# Reshaping a nanobody against an EthD domain protein

Our target was an EthD domain-containing protein from Pseudonocardia: MITRFGLAPRLPGLSIPAFQHHWREIHGPIIGVLPGIRRYWQNHAIPEALPWPGFDACSEFDAEDMAAFDAMFSTEHYLTEGQADERRFVDRSRGGAVFARRIGEAVPLLDGHVRMLSFLRGDPSVLAEALAQPERGGAAAAREAFARIPEVPGVFDAVEVLWFADPAAALAHLSSEAGERDRRELAGLVFGTERVLARVHVVV

Our binder began as this nanobody: QVQLVESGGGLVQPRGSLRLSCAASGFTIKYYAMSWYRQAPGKEREMVSTISGSGSTINYSDSVKGRFTISRDNAKNTVYLHMNSLKPEDTAVYYCNAVGEFWDPWGQGTQVTVSS

Predicted complex (target, then binder):
């Protein structure tokens, strides 16, 4: 199982509500019929909750392997309808991806919860070991971690996801002693971090 | 930095042949479908051909089927377009592109001119 995070800013001049509506209601159904999808979640950023991370789209796919992703995005449907629709709401020239393996157990959708996704730059093997350590996430309801496949270059090298009951709990964690400890444990290993606080829309 | 560089364009007579190359750096093409597009003066950019990362799935536009052949050499991180039986309507700037959701790396293009 490989997880792909797809990241892109919205088109200039498109409002956040218009971007999120198109992505959810129009683009999601176009993409959700592609072969090989085991999971397709859209992480919809909560406006103004955190500083803008350089992207507005944060897609999350599971598929069996890299060959499954290759087949998925090589379909005539993606090459025509999928790509054409992306040009209507995202700036593909400023996008990127991360192909990653999950560290530890999968977390099912926690209905009503929000996700804080932290995208990390560093050595993916070093970050994989650091994120495998227990005792991270403080009072978060659940935690996920991912490390980039070293052979597949990407725009980030690891992803840590913390689930919270609401945005206030997520923000409180960032300012908490536990949040500071989490950041301190990564000090010297991380060359850059971008965060998004999001609600999941399930497509597949 | 991700970069795609096309080469091999030029002036050719009708029914002639050309081989275009697209050299990639900053990522490995092994895991990605790669495409050729073209844009003639005053026209929209159109897909010419796509080849999957494995090489097992190949698509051509109807206008080039039977005349153009796409191939890839993953060891050289390069994709090719062999163009045969060239026609004046094949005159365009040819662009290489890697296929991916929310990711659209393009080369700067190479000019192909088929003149009478």

Let's start with the site, a pocket framed by target strands and helices. The binder's CDR3 loop reached inside, with Glu101 pairing with target Arg4 and Phe102 lying among largely nonpolar residues. CDR1 and CDR2 met the surrounding surface, including target Met66 and Asp70.

Every structure here was predicted, and every outcome came from a computed interface score rather than a measurement. Each round made substitutions in the parent, the best binder up to that point. Residues are numbered sequentially along each chain, not by an antibody scheme.

## Round 1: Asn59→Arg

The binder's Asn59, in CDR2, only grazed target Ser74 and Leu79. Arginine was superior by the score and was carried forward. It hydrogen-bonded to the backbone of target Ser74 and rested against Glu76. A longer, positive side chain probably suited this acidic spot, which asparagine had not reached.

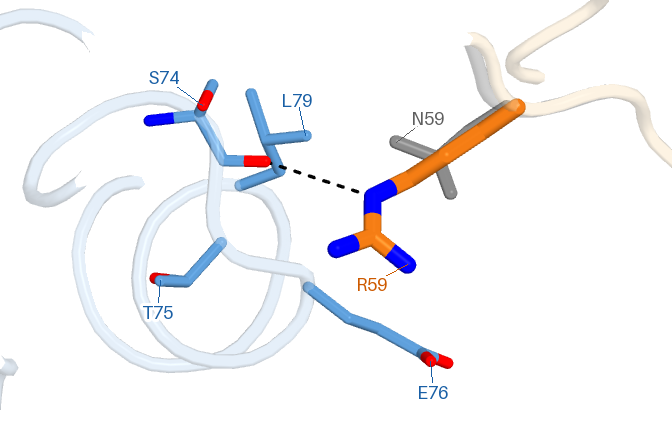
Asn59→Arg, with the old side chain gray, the new one orange, and target Ser74, Thr75, Glu76 and Leu79 blue. Throughout, dashed lines are the polar contacts of just the one model drawn; only those that persist from model to model count as bonds in the text.

## Round 2: Phe27→Tyr/Ser54→Ile/Asp104→Ser

In the parent, Phe27 brushed target Pro153, Ser54 made a backbone hydrogen bond to target Asp70, and Asp104 held target Arg92 through packing, a backbone bond and a salt bridge. The combination was inferior by the score and was dropped.

Tyr27 and Ile54 kept the old contacts, but Ser104 offered target Arg92 only a hydrogen bond, and binder Trp103 lost its backbone bond to that arginine. The missing charge pair was a plausible cause, though the substitutions were not tested separately.

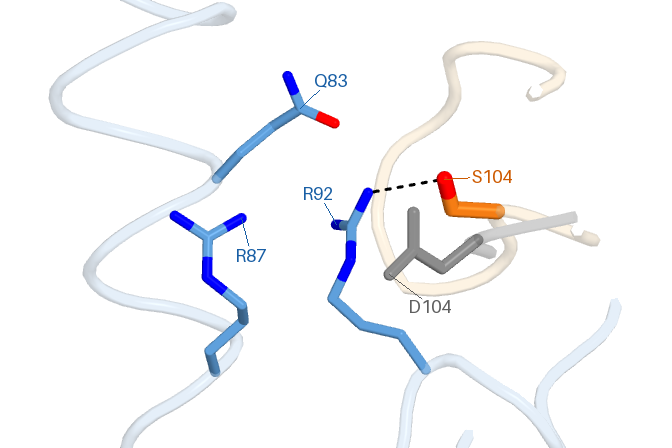
Asp104→Ser beside target Gln83, Arg87 and Arg92.

## Round 3: Tyr31→Gln

Over in CDR1, Tyr31 lay against target Met66 and Val152. Glutamine was predicted to destabilize the complex greatly. It still touched both partners, while binder Glu101 now sat near the like charge of target Glu86. Perhaps a flexible amide covered this nonpolar patch less well than a broad aromatic ring.

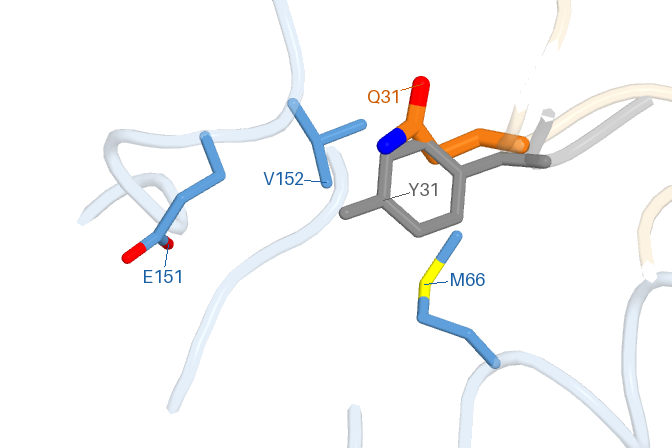
Tyr31→Gln with target Met66, Glu151 and Val152.

## Round 4: Thr50→Trp

Thr50 of CDR2 leaned on target Leu79. With tryptophan there, the design was far inferior by the score. The new ring reached target Ser74 as well as Leu79, so extra contact was no guarantee of improvement. Its bulk may have been hard to accommodate.

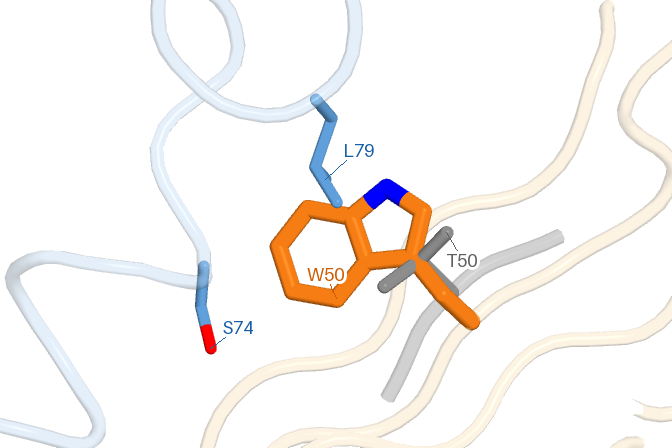
Thr50→Trp next to target Ser74 and Leu79.

## Round 5: Gly26→Tyr

The binder's Gly26 made only glancing contact with target Pro153. Tyrosine was predicted to be tolerated, with no real gain, so the parent kept glycine. The contact remained marginal, suggesting that this position lay too far out for the ring to contribute.

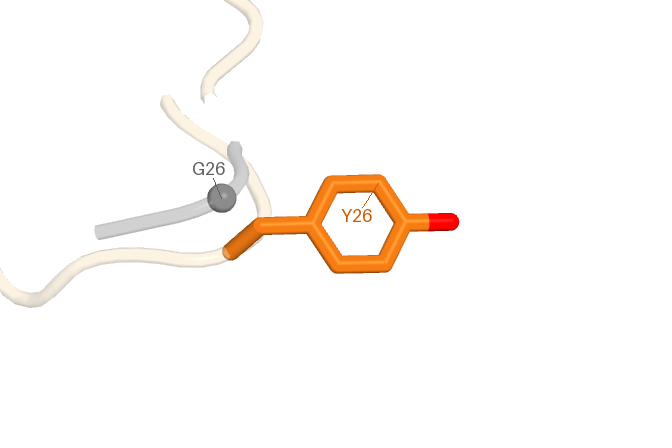
Gly26→Tyr, with no target residue near enough to be drawn.

## Round 6: Asp104→Tyr

Back in CDR3, Asp104 engaged target Arg92 with both its charge and its backbone. Substituting tyrosine was predicted to be severely damaging.

Tyr104 lay against target Arg92 and hydrogen-bonded to target Tyr78, but the salt bridge disappeared, as did the backbone bonds to Arg92 from binder positions 100, 103 and 104. Contacts gained elsewhere apparently could not compensate. An acidic residue here likely helped to seat the whole loop.

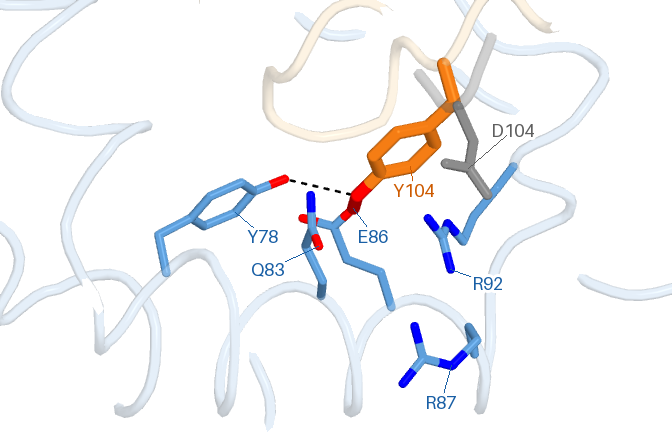
Asp104→Tyr among target Tyr78, Gln83, Glu86, Arg87 and Arg92.

## Round 7: Gly53→Asp

Gly53 in CDR2 used its backbone to hydrogen-bond with target Asp70. Aspartate proved far inferior by the score. The binder could no longer be placed reliably, leaving no new contacts to interpret. One possibility is that the added side chain crowded the turn and repelled the target's aspartate.

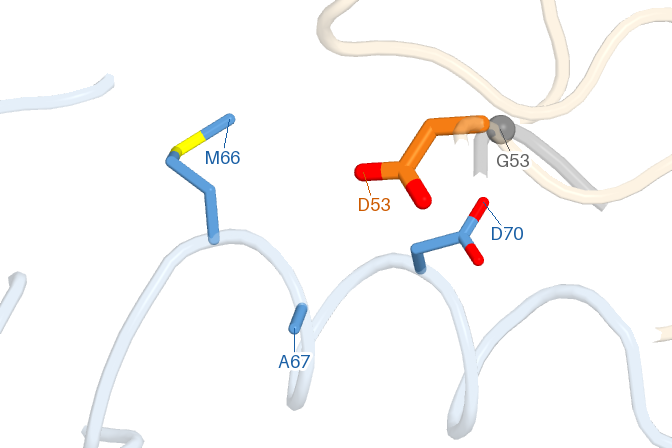
Gly53→Asp with target Met66, Ala67 and Asp70.

## Round 8: Tyr31→Lys

Now consider lysine in place of the binder ring that covered target Met66 and Val152. This substitution was predicted to be strongly destabilizing, and the pose became uncertain. As with glutamine, the likely problem was trading an aromatic face for a flexible chain with a polar tip.

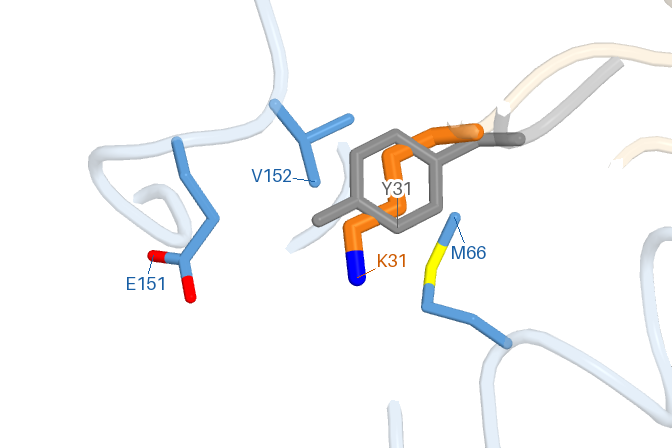
Tyr31→Lys alongside target Met66, Glu151 and Val152.

## Round 9: Glu101→His

Inside the pocket, binder Glu101 formed a salt bridge with target Arg4, hydrogen-bonded to target Ser59, and touched target Phe61 and Phe73. Histidine was predicted to do heavy damage.

It kept the backbone bonds to target Arg4 and Tyr78 and found new target partners in His27, Ile31 and Glu86. Yet the salt bridge and the bond to target Ser59 were gone, and neighbouring CDR3 residues lost contacts too. This part of the pocket seemed to call for a carboxylate.

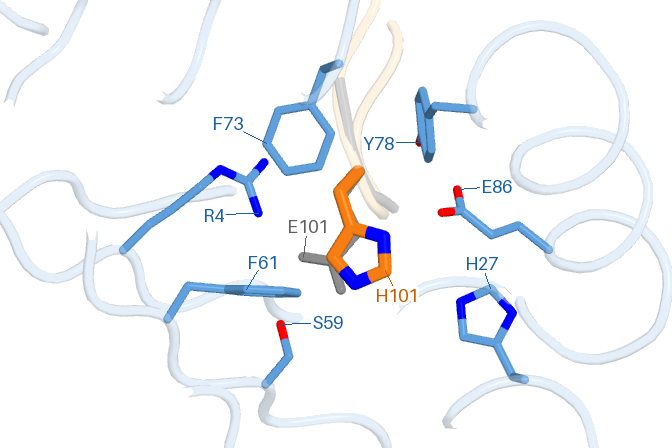
Glu101→His among target Arg4, His27, Ser59, Phe61, Phe73, Tyr78 and Glu86.

## Round 10: Ala33→Pro

Ala33 of CDR1 sat against target Ser74. Proline was predicted to stabilize the complex, and it joined Arg59 in the parent. Its ring touched target Phe73 as well as Ser74, although binder Gly100 lost its backbone bond to target Arg92. Proline may have filled a small nonpolar gap while stiffening the loop.

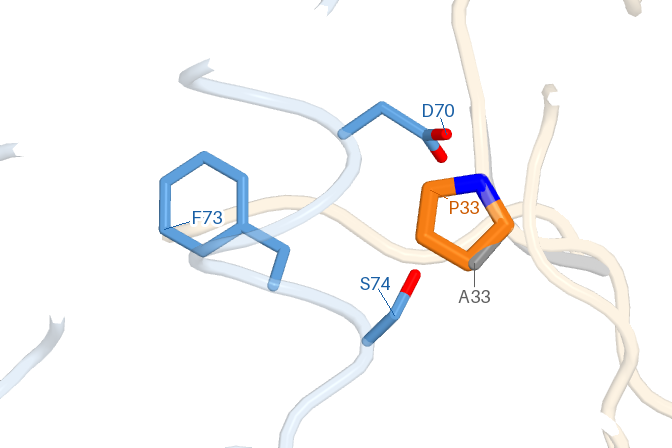
Ala33→Pro beside target Asp70, Phe73 and Ser74.

## Round 11: Tyr31→Phe

In this parent, Tyr31 still rested on target Met66 and Val152. Phenylalanine came out about level by the score, so tyrosine stayed. The new ring kept both partners and added target Glu151, while binder Tyr32 lost touch with target Phe99. Set beside glutamine and lysine, this suggested that the ring mattered and the hydroxyl was dispensable.

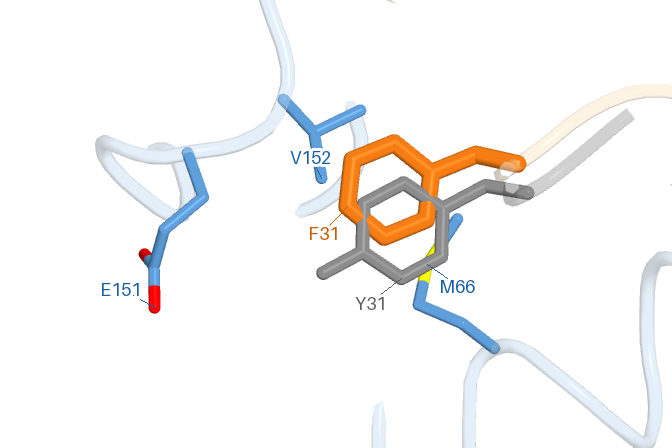
Tyr31→Phe with target Met66, Glu151 and Val152.

## Round 12: Ser52→Tyr

Ser52 in CDR2 scarcely reached target Asp70 and Ser74. The prediction for tyrosine was a sharply destabilized complex. It pressed against both residues and hydrogen-bonded to the Ser74 backbone, but binder Pro33 came away from target Phe73, and binder Thr50 from target Leu79. The large ring probably wedged its neighbours off the surface.

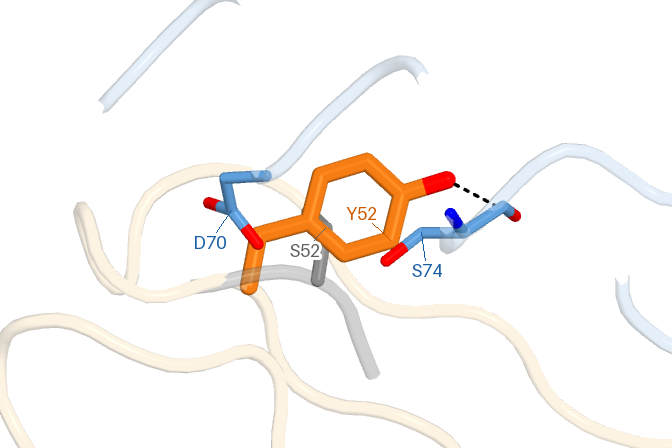
Ser52→Tyr next to target Asp70 and Ser74.

## Round 13: Pro33→Thr/Gly100→Pro/Phe102→Leu

The parent's Pro33 touched target Phe73 and Ser74, and its Gly100 made a backbone bond to target Tyr78. Its Phe102 nestled among target Gly6, Leu7, Ala8, Ala57, Glu86, Phe89 and Val90. Together, the substitutions were far inferior by the score.

Thr33 gained a hydrogen bond to target Asp70 but lost Phe73. Pro100 kept its bond to target Tyr78, whereas binder Glu101 lost its own. Leu102 no longer reached target Leu7, Ala8, Ala57 or Phe89. An underfilled pocket is a reasonable explanation, but we cannot single out one substitution.

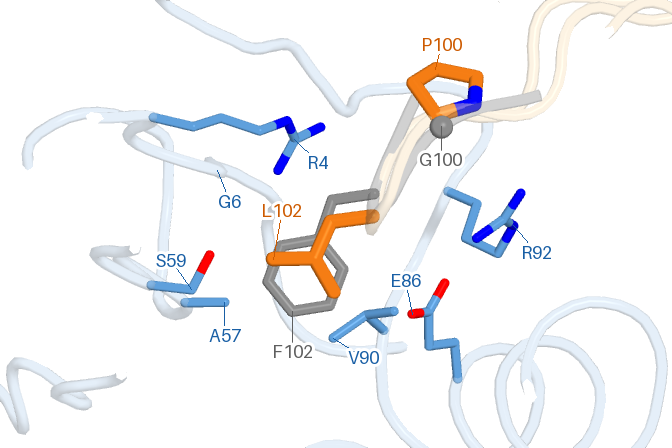
Gly100→Pro/Phe102→Leu among target Arg4, Gly6, Ala57, Ser59, Glu86, Val90 and Arg92.

## Round 14: Thr50→Trp

This substitution recurred in a parent that now carried Pro33, with Thr50 still against target Leu79. It was again predicted to be highly damaging. Tryptophan contacted target Ser74 and Leu79, and CDR3 gained some polar contacts, but binder Arg59 lost its hold on target Ser74 and Glu76. Crowding would fit the result in both parents.

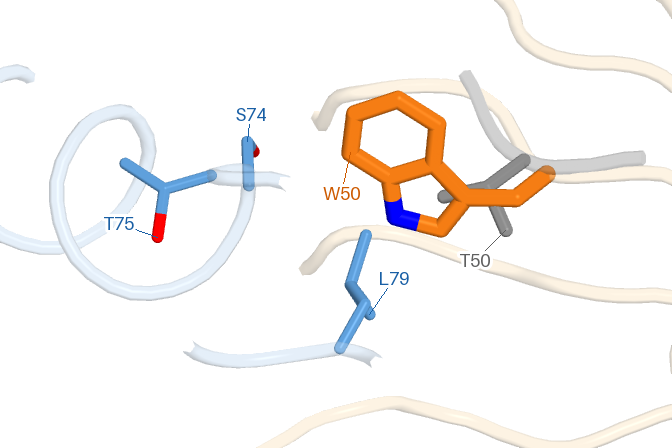
Thr50→Trp with target Ser74, Thr75 and Leu79.

## Round 15: Thr28→Pro/Ser54→Asp/Asp104→Glu

On the binder, Thr28 skimmed target Glu151, Ser54 made its backbone bond to target Asp70, and Asp104 paired with target Arg92. The set was predicted to be advantageous, and all three entered the parent.

Pro28 settled against target Pro153. Glu104 formed salt bridges with both target Arg87 and Arg92, plus a backbone bond to the latter, and binder Gly100 regained its bond there. Asp54, however, lost the bond to target Asp70 and put a like charge beside it. Glutamate's longer reach and the new packing may have outweighed that cost, though no contribution was isolated.

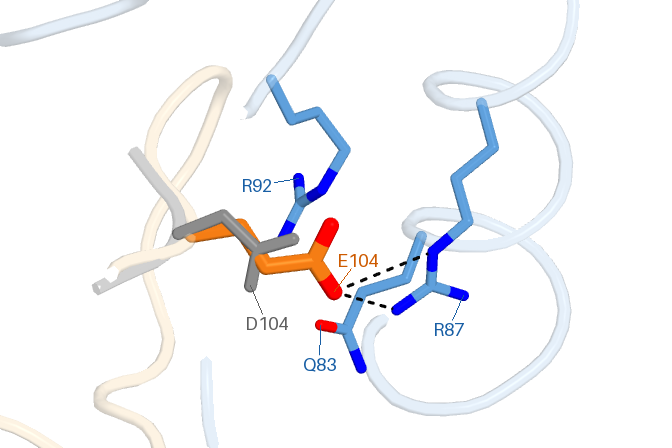
Asp104→Glu beside target Gln83, Arg87 and Arg92.

## Round 16: Gly53→Asp/Phe102→Tyr/Glu104→Gly

In the parent, Gly53 bonded to target Asp70, Phe102 filled the pocket, and Glu104 bridged target Arg87 and Arg92. This combination was predicted to destabilize the complex severely and was discarded. No dependable pose emerged. Gly53→Asp had been very damaging alone and might have sufficed, though burying a hydroxyl and removing the salt bridges could have added to the harm.

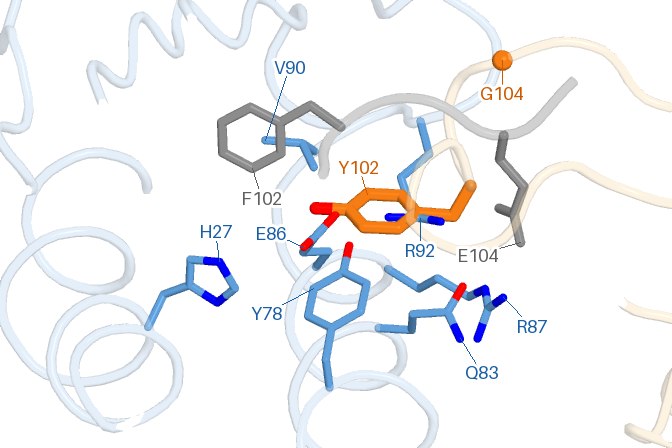
Phe102→Tyr/Glu104→Gly laid onto the parent's pose, with target His27, Tyr78, Gln83, Glu86, Arg87, Val90 and Arg92.

## What the predictions favored

The best design came from round 15 and was far superior to the start by the score. It carried Thr28→Pro/Ala33→Pro/Ser54→Asp/Asn59→Arg/Asp104→Glu, and its interface was predicted with confidence.

Here is its sequence: QVQLVESGGGLVQPRGSLRLSCAASGFPIKYYPMSWYRQAPGKEREMVSTISGDGSTIRYSDSVKGRFTISRDNAKNTVYLHMNSLKPEDTAVYYCNAVGEFWEPWGQGTQVTVSS

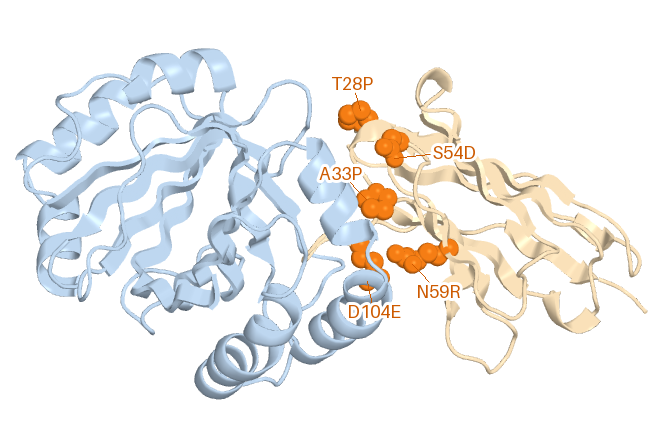
The final complex, with the target pale blue, the binder pale orange, and side chains that differ from the start as orange spheres.

So what did this target want from a binder? In CDR3, the predictions favored glutamate at 101 facing target Arg4, and an acid at 104 facing target Arg92, with glutamate also reaching Arg87. Phenylalanine at 102 appeared to suit the nonpolar pocket, although it was never changed alone.

Around the pocket, they favored an aromatic ring at binder position 31, proline at 33, and arginine at 59 reaching toward target Glu76. They argued against bulky rings at binder positions 50 and 52, aspartate in place of Gly53, flexible polar side chains at 31, and giving up either CDR3 acid, even when the replacement made new contacts of its own.